# A Nanobody on the Acidic Face of a Macroglobulin Domain

## The target and its site

The target is a macroglobulin domain-containing protein from Microbacterium, and the sequence shown may be only one domain of it. The binder is a nanobody. Both chains are numbered sequentially from their first residue, not by an antibody scheme.

Target sequence: MPSGVFGEQVLTVAVAGTGTTVQVPFTIAGEEEFAGTIALGSSKVTAGKNLKVTGEGYAPGETVSIELRPKKGKPVQVGTVQVRADGTFSTSVTVPKSAPSGKYTVAASQADGDAATATVTVNRAGGIIGAILDWLWELLTRWF

Starting nanobody: EVQLVESGGGLVQAGGSLRLSCVASGITFGNYYLAWYRQPPGNERDWVATITRKGTYYADSVKGRFTVSRDNAKNTLYLQMNSLEPEDTATYYCWDGRHRIWGQGTLVTVSS

Predicted structure:
């Protein structure tokens, strides 16, 4: 896998015996290094509560979509925020009350698909009610 | 040597137009965003316009008057400025979001 060399490039093609060269633009397909980053206000959050998400290195004026990506299942969009003039954003998103306990990836994406990610652990609300909901969720997902 | 060089600034009467250019050397502009900022005399640097793969974005104060564009073959970022106002007087800077580098700036003075 090439690393550190992505995106638009130029190939210089020499014509043998003439000293003539031709520059041919091309694009190396592969993972682009997005330089933006995000930070979360906490590494753990209770379902139904807010999670602070801050970012930097994003394109000023873009709208960033924030998703919560479970290990299994489909991502859930939990918010949007506009990038400030300095390339930063700061927002709070609410973790869905129905989110099962577990490890999630928070992804903050620009419209062009570039995204930064961070990991958060989601806990159900404490006490016996939270445990019952987790148990019921496990039971239902095993059935279907 | 890696640098961004802006040009096209100068003195223009209100209502006039200028086209700024920013040429990169030592690097190639990539798919990341490129942006124009400006610093009015005695003030902080303000965001003006951004171009990404998917679109262009403008500060409210310049919408409809300014157009950002790029020419990848020439490794050049442009800012077309129309209907200039004295409030547009500033040093204009090019910013490459991927490489996190600034240009040296080009002065635009808009007289009333």
């Amino acid at each position: 896998m090439p690393s550190g060399v992505f995106g638009e490039q130029v190939l210089t093609v020499a014509v043998a015996g003439t000293g003539t060269t031709v520059q041919v633009p091309f694009t190396i397909a592969g993972e682009e290094e997005f330089a933006g980053t995000i930070a979360l206000g906490s590494s753990k959050v209770t379902a139904g509560k807010n999670l602070k998400v801050t970012g930097e290195g994003y394109a000023p004026g873009e709208t960033v979509s924030i998703e919560l990506r479970p290990k299994k299942g489909k991502p859930v969009q939990v918010g949007t925020v506009q990038v400030r003039a300095d390339g930063t954003f700061s927002t709070s998103v609410t973790v869905p009350k129905s989110a099962p306990s577990g490890k999630y990836t928070v992804a903050a994406s620009q419209a062009d698909g570039d995204a930064a990610t961070a990991t958060v652990t989601v806990n159900r609300a404490g006490g016996i009610i939270g445990a019952i909901l987790d148990w019921l969720w496990e039971l239902l997902t095993r059935w279907f | 040597e890696v640098q961004l060089v802006e040009s096209g600034g100068g003195l223009v009467q209100a209502g006039g137009s200028l086209r700024l250019s920013c040429v990169a050397s030592g690097i190639t502009f990539g798919n990341y965003y490129l942006a124009w900022y400006r610093q009015p005399p005695g003030n902080e640097r303000d965001w003006v316009a951004t171009i990404t793969r998917k679109g262009t974005y403008y500060a409210d104060s310049v919408k409809g008057r300014f157009t950002v564009s790029r020419d990848n073959a020439k490794n050049t970022l442009y800012l077309q400025m129309n209907s200039l106002e004295p409030e547009d007087t500033a040093t204009y800077y090019c910013w490459d979001g991927r490489h996190r580098i600034w240009g040296q700036g080009t002065l635009v003075t808009v007289s009333s």

No binding has been measured here: the structures and the outcomes are all computed predictions.

The site on the target is mostly loops, with short stretches of strand. It is rich in acid: Glu8, Glu31, Glu32, Glu33, Glu62, Asp112 and Asp114. Among these lie less polar residues, namely Phe34, Tyr58, Ala59, Pro60, Gly61, Ala85 and Ala111.

In the starting model, the nanobody's CDR1 residues Asn31 and Tyr32 meet target residues 32 to 35, while Tyr33 rests on Tyr58, Ala59 and Pro60. CDR2 runs past Pro60, Gly61, Glu62 and Asp112. From CDR3, Arg98 and Arg100 reach the backbone of Glu33 and Ala35. Framework residues Tyr37 and Trp47 add contacts around Ala85 and Pro60.

Each round mutates the reference, the best design so far, and a variant replaces it only if it is predicted to bind better.

## CDR2 beside Gly61 and Asp112

Round 1 combines Lys54Ala and Tyr57Val. In the starting nanobody, Lys54 lies against target Asp112, and Tyr57 covers Gly61 and Glu62. The double mutant is predicted to bind better and becomes the reference. Ala54 touches Ala111 as well as Asp112, whereas Val57 keeps only Gly61. Since some CDR1 contacts also disappear, the contacts do not explain the gain, nor do they show which mutation matters more.

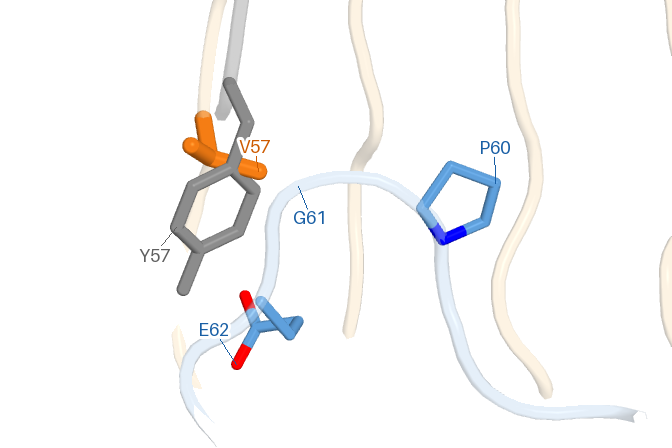
Tyr57Val in close-up, with the old side chain in gray, the new one in orange and target residues Pro60, Gly61 and Glu62 in blue. These views use one predicted model apiece and draw its polar contacts as dashes; a bond that most other predictions lack is treated as absent in the text.

## CDR1 and CDR2 around the acidic loop

Round 2 pairs Tyr32Arg with Arg53Phe. Tyr32 packs against Phe34, and its side chain hydrogen-bonds to the backbone of Ala35. Arg53 forms salt bridges with Asp112 and Asp114. Predicted binding is greatly reduced, and the reference stands. The model cannot place the new side chains reliably, but phenylalanine has no charge to offer the two aspartates, which probably contributes.

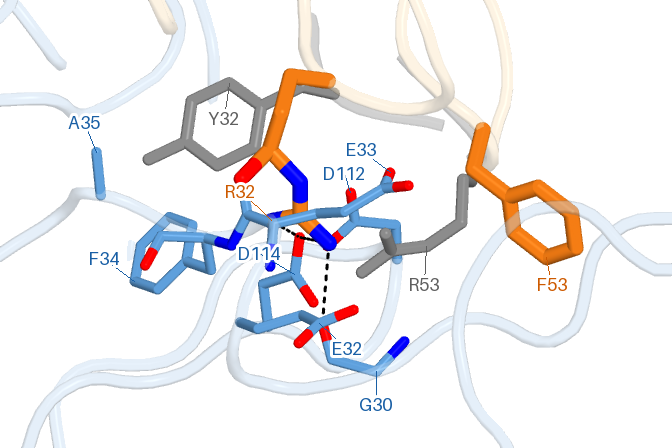
Tyr32Arg and Arg53Phe, shown with target residues including Glu32, Phe34, Ala35, Asp112 and Asp114.

Round 3 brings Tyr32Met together with Ala54Trp. Tyr32 has the same Phe34 and Ala35 contacts as before, and Ala54 sits against Ala111 and Asp112. This variant is predicted to bind much worse, so it is set aside. Its pose is too uncertain to read contacts from; tryptophan is far larger than alanine, and its bulk may be hard to fit at position 54.

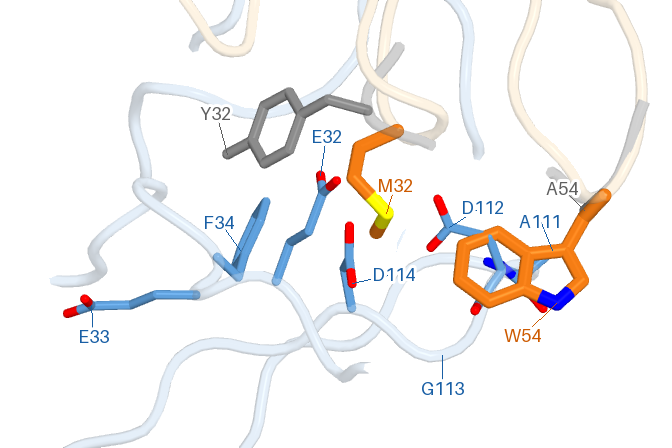
Tyr32Met and Ala54Trp, laid onto the earlier design's pose, near target residues Glu32, Phe34, Ala111, Asp112 and Asp114.

Round 4 introduces Asn31Lys and Tyr32Lys. Asn31 makes only marginal contact with Glu32, while Tyr32 still holds Phe34 and the backbone of Ala35. Predicted binding is improved, and both lysines are carried forward. The backbones of Lys31 and Lys32 now hydrogen-bond to Glu32. The Lys32 side chain bonds to the backbone of Glu32, packs on Glu32, Phe34 and Asp114, and forms a salt bridge with Asp114. Arg53 gives up its contacts with Asp112 in exchange. The likely reason for the gain is added positive charge facing an acidic surface, though the two lysines are not separated.

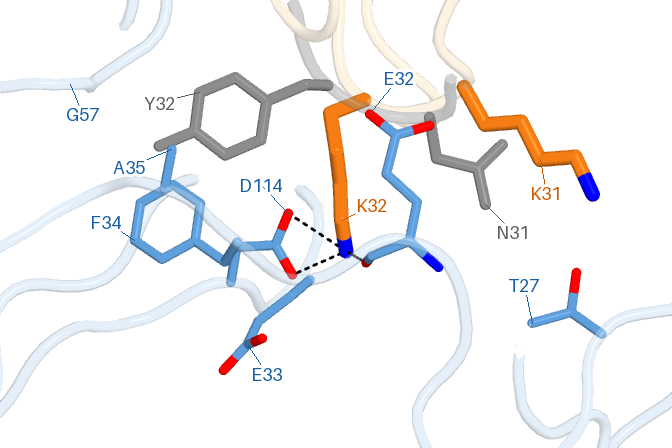
Asn31Lys and Tyr32Lys, with target residues including Glu32, Glu33, Phe34, Ala35 and Asp114.

## CDR3 and the middle of CDR1

Round 5 joins Ala54Leu to Arg98Tyr. Ala54 touches Ala111 and Asp112; Arg98 forms a salt bridge with Glu8 and packs on Glu32. The pair is predicted to bind much worse, and the reference is kept. Leu54 retains both of its neighbors, but Tyr98 reaches only Glu32. An uncharged tyrosine cannot replace the salt bridge to Glu8, a plausible cause of at least part of the loss.

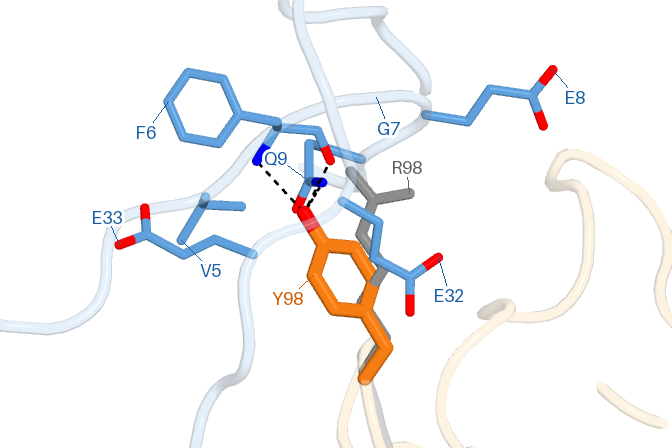
Arg98Tyr, with the old binder laid onto the new pose, near target residues Glu8, Glu32 and Glu33.

Round 6 tests Lys32Asn alongside Tyr33Arg. Lys32 supplies the Asp114 salt bridge and the Glu32 contacts, and Tyr33 packs on Ala59 and Pro60. Predicted binding falls sharply, leaving the reference in place. No dependable pose emerges. Asparagine is neutral and cannot pair with Asp114 as lysine does, which probably hurts.

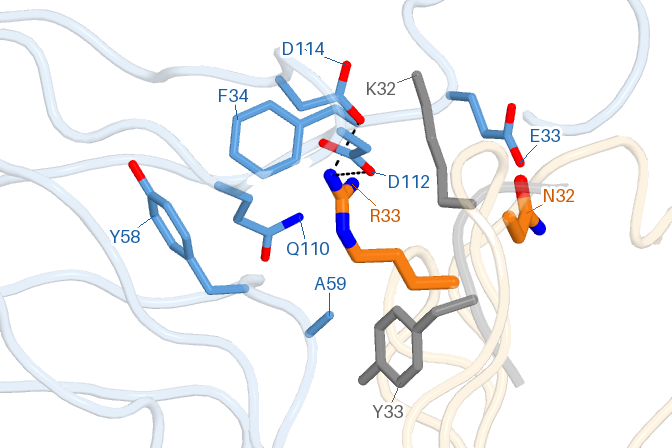
Lys32Asn and Tyr33Arg, with target residues including Phe34, Tyr58, Ala59, Asp112 and Asp114.

## CDR1 and CDR2 together

Round 7 makes Lys31Asn and Val57Tyr. Lys31 offers a backbone hydrogen bond to Glu32, and Val57 touches Gly61. The variant is predicted to bind worse, and neither mutation is kept. Asn31 preserves the backbone bond, and Tyr57 regains Glu62. Other contacts appear too, including a hydrogen bond from Thr52 to Glu62, although Lys32 no longer packs on Phe34. The contact list therefore does not account for the result; losing a positive charge near Glu32 may play a part.

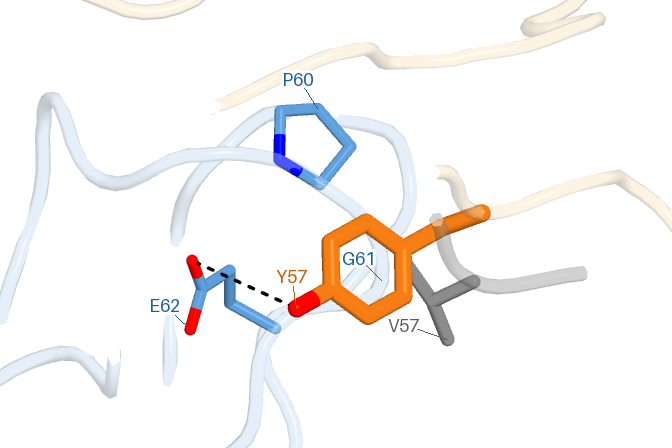
Val57Tyr beside target residues Pro60, Gly61 and Glu62.

Round 8 replaces both CDR1 lysines, through Lys31Gly and Lys32Asn. Their roles are the backbone bonds to Glu32 and, from Lys32, the side-chain contacts with Glu32, Phe34 and Asp114. Predicted binding is much reduced, so both lysines stay. Gly31 keeps its backbone bond, but Asn32 is left with a marginal contact to Glu32, and the whole pose shifts. Removing two positive charges from an acidic surface is the likely reason.

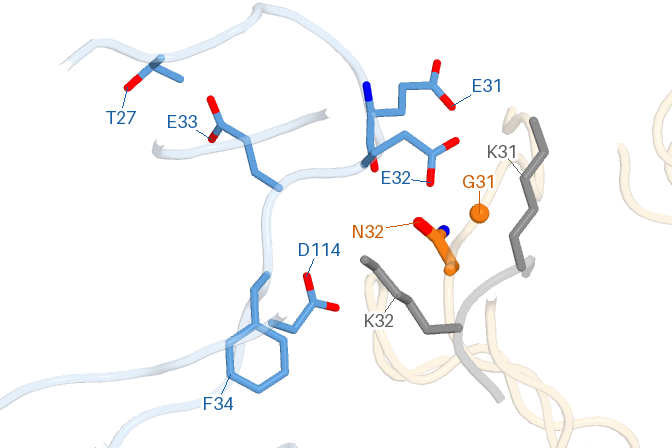
Lys31Gly and Lys32Asn, with target residues including Glu31, Glu32, Phe34 and Asp114.

Round 9 sets Tyr33Lys beside Ala54Leu. Tyr33 rests on Ala59 and Pro60, and Ala54 on Ala111 and Asp112. The outcome is a much worse predicted binder, and the reference is unchanged. The new contacts cannot be modelled with confidence. Lysine gives up the aromatic ring that tyrosine presents to Ala59 and Pro60, a probable handicap.

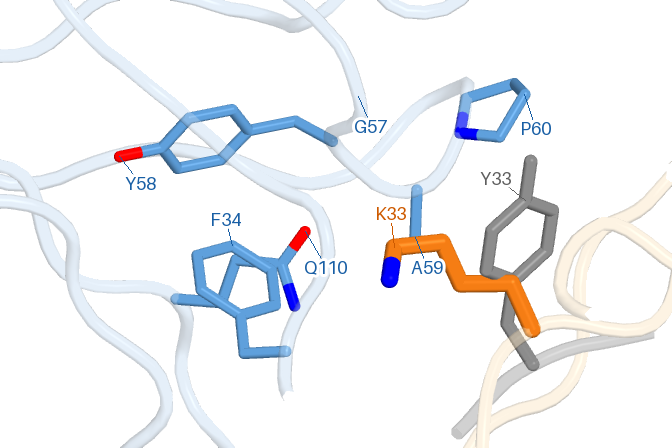
Tyr33Lys, laid onto the earlier design's pose, near target residues Phe34, Tyr58, Ala59 and Pro60.

Round 10 tries Tyr33Trp with Thr52Ser. Tyr33 has its Ala59 and Pro60 contacts, and Thr52 packs on Glu62. This version is predicted to bind worse and is not adopted. Trp33 covers Tyr58 as well as Ala59 and Pro60, and Ser52 hydrogen-bonds to Glu62. Nothing in these contacts explains the drop.

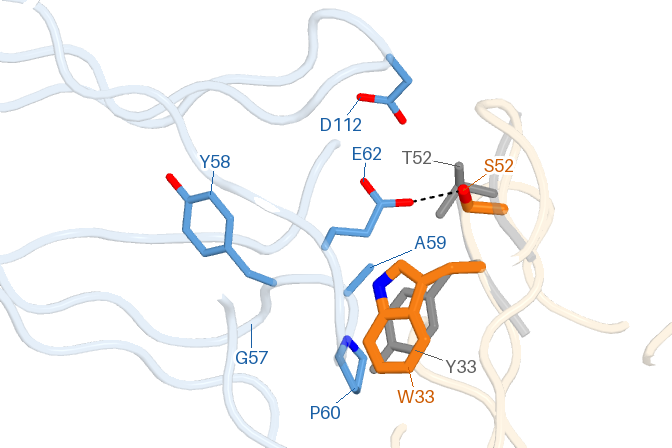
Tyr33Trp and Thr52Ser, with target residues including Tyr58, Ala59, Pro60 and Glu62.

Round 11 combines Gly30Tyr and Tyr33Thr. Gly30 only grazes Glu32; Tyr33 packs on Ala59 and Pro60. Predicted binding is again far below that of the reference, which remains. The pose is unreliable, but threonine is small and has no ring, so it probably covers Ala59 and Pro60 poorly.

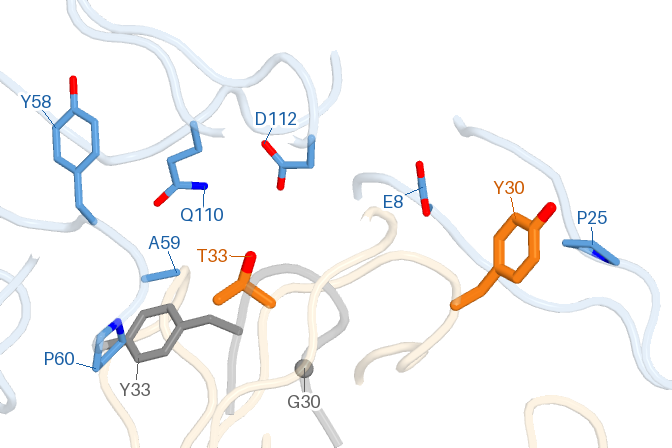
Gly30Tyr and Tyr33Thr, with target residues including Glu8, Tyr58, Ala59, Pro60 and Asp112.

Round 12 couples Lys31Asn with Tyr33Arg. Lys31 contributes its backbone bond to Glu32, and Tyr33 its packing on Ala59 and Pro60. The double mutant is predicted to bind much worse and goes no further. Its contacts cannot be read with confidence. Arginine, like lysine, lacks an aromatic ring, which may again be the difficulty at position 33.

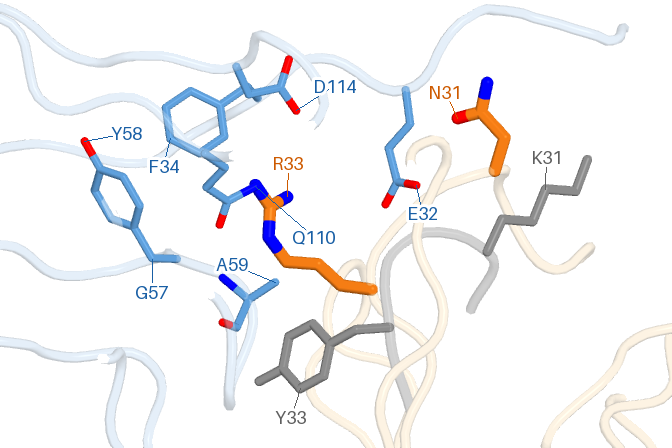
Lys31Asn and Tyr33Arg, with target residues including Glu32, Phe34, Tyr58, Ala59 and Asp114.

Round 13 makes Ala54Lys and Val57Tyr, restoring the starting residues at both positions. Ala54 touches Ala111 and Asp112, and Val57 touches Gly61. The result is predicted to bind worse, so alanine and valine remain. Lys54 keeps the same neighbors and Tyr57 adds Glu62, so the contacts leave the loss unexplained, but it agrees with round 1.

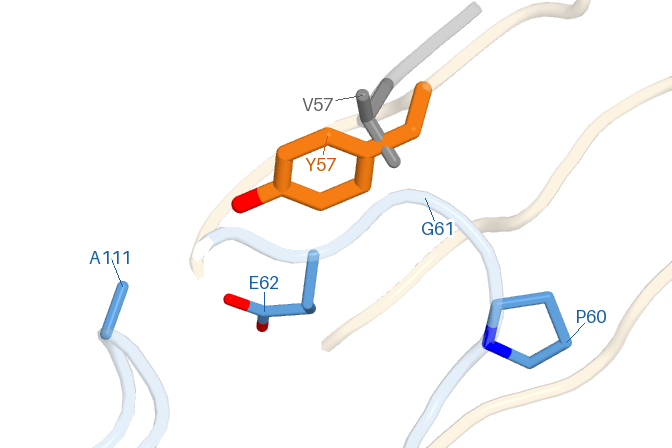
Val57Tyr near target residues Pro60, Gly61, Glu62 and Ala111.

## The CDR1 edge, Arg53 and Arg98

Round 14 places Gly30Arg with Arg53Thr. Gly30 barely meets Glu32, while Arg53 now forms salt bridges with Glu31 and Asp114. Predicted binding is greatly reduced, and the reference holds. Arg30 does gain a salt bridge with Glu32, but Thr53 makes only marginal contact with Asp112, and Lys32 loses some of its own contacts. Neutral threonine cannot replace Arg53's salt bridges, and the new one at position 30 does not appear to compensate.

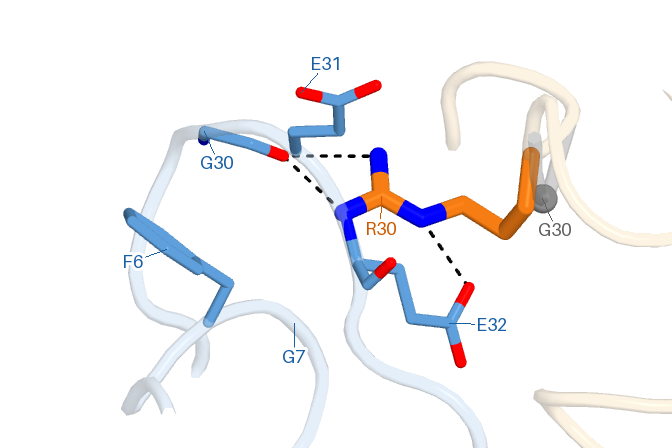
Gly30Arg, with the old binder laid onto the new pose, near target residues Gly30, Glu31 and Glu32.

Round 15 changes neighbors, with Thr52Trp and Arg53Lys. Thr52 packs on Glu62, and Arg53 bridges to Glu31 and Asp114. The pair is predicted to bind much worse and is dropped. The model settles on no trustworthy pose. Lysine preserves the positive charge, so the much greater bulk of tryptophan at position 52 may be the larger problem.

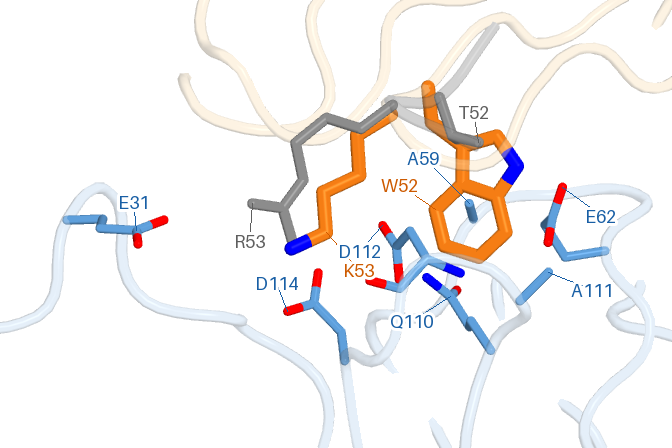
Thr52Trp and Arg53Lys, laid onto the earlier design's pose, near target residues Glu31, Glu62, Ala111, Asp112 and Asp114.

Round 16 puts Gly30Asn with Lys32Arg. Gly30 has its slight contact with Glu32, and Lys32 its bonds to Glu32 and salt bridge with Asp114. The variant is predicted to bind worse, and Lys32 is retained. Asn30 gains nothing substantial. Arg32 keeps the salt bridge and the side-chain bond to the backbone of Glu32, but not its own backbone bond there. Charge alone, it seems, is not enough.

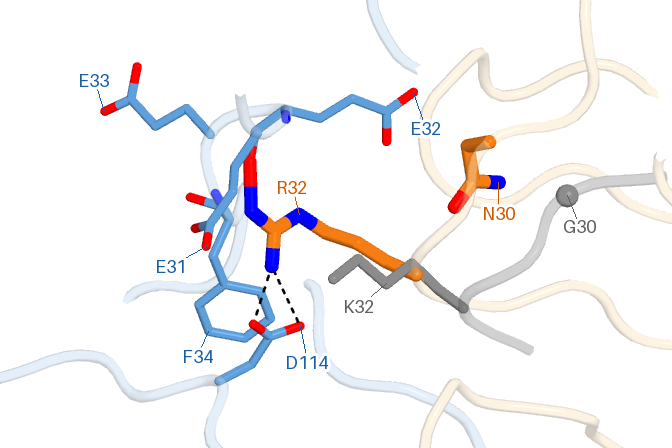
Gly30Asn and Lys32Arg, with target residues Glu31, Glu32, Glu33, Phe34 and Asp114.

Round 17 joins Gly30Arg to Ala54Val. Gly30 is nearly free of contacts, and Ala54 touches Ala111 and Asp112. Predicted binding is much reduced, and the reference survives. Val54 keeps both neighbors, but Arg30 finds no steady partner, and contacts from Lys31, Lys32 and Arg98 are lost. A large side chain in place of glycine may disturb its surroundings.

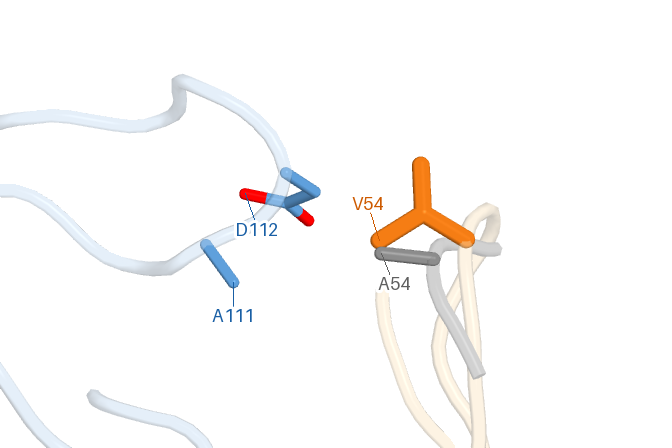
Ala54Val beside target residues Ala111 and Asp112.

Round 18 pairs Gly30Tyr with Arg98His. Gly30 has its slight contact with Glu32, and Arg98 holds Glu8 by a salt bridge. This variant, too, is predicted to bind much worse and is rejected. Tyr30 packs on Glu32 and Ala35 and hydrogen-bonds to the backbone of Ala35, but His98 makes only marginal contacts and the pose shifts. Histidine is mostly neutral near physiological pH, so losing the Glu8 salt bridge is a likely cost.

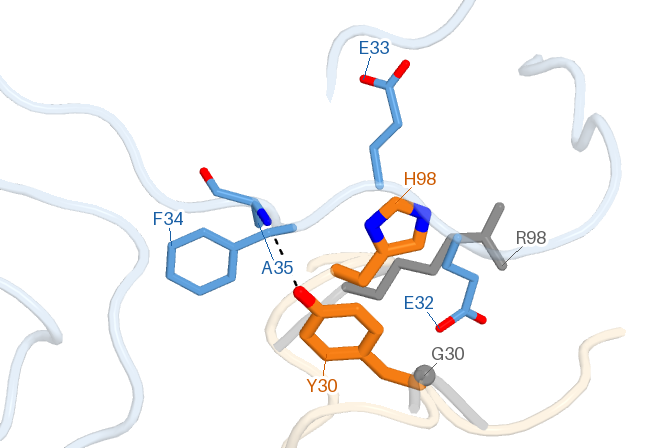
Gly30Tyr and Arg98His, with the old binder laid onto the new pose, near target residues Glu32, Glu33, Phe34 and Ala35.

## The best design

The best design overall is the one reached in round 4, carrying Asn31Lys, Tyr32Lys, Lys54Ala and Tyr57Val. It is predicted to bind much better than the starting nanobody, although its modelled interface earns only moderate confidence.

Final nanobody: EVQLVESGGGLVQAGGSLRLSCVASGITFGKKYLAWYRQPPGNERDWVATITRAGTVYADSVKGRFTVSRDNAKNTLYLQMNSLEPEDTATYYCWDGRHRIWGQGTLVTVSS

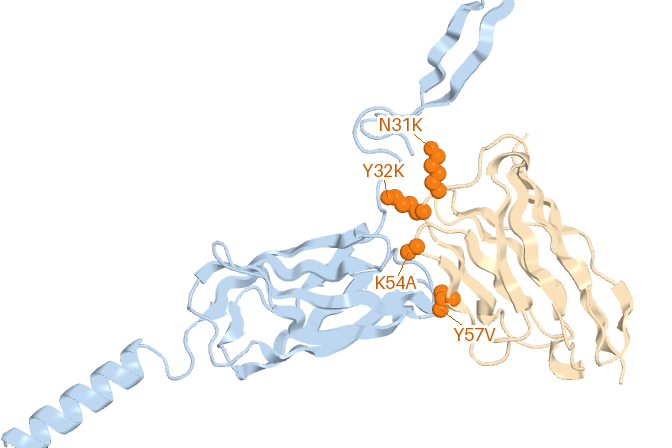
The whole final complex, with the target in pale blue, the binder in pale orange and the side chains that differ from the start as orange spheres.

## What this target wants from a binder

The predictions favor positive charge where the nanobody faces the target's acidic residues. Lysine suits position 32, beside Glu32 and Asp114; arginine there is predicted to be worse, though only tested with other mutations. Lysine is also favored at 31. Arginine is favored at 53, facing Glu31 and Asp114, and at 98, facing Glu8. Placement matters as well, since neither arginine at 30 nor lysine at 54 helps.

At position 33, the predictions favor tyrosine against Ala59 and Pro60. Lysine, arginine and threonine all appear in much worse variants, and tryptophan in a less severe loss. Position 54 favors small alanine: every larger residue tried there comes with worse predicted binding. Valine is preferred to tyrosine at 57, for reasons the contacts do not reveal, and glycine is the safest choice at 30. Threonine remains the choice at 52.

Because every round changes two residues, these preferences belong to pairs first and to single positions only by inference. What to avoid is neutralizing the basic residues at 31, 32, 53 and 98, removing the aromatic ring at 33, or adding bulk at 54. A new contact is not proof of progress either: several variants gain contacts and are still predicted to bind worse.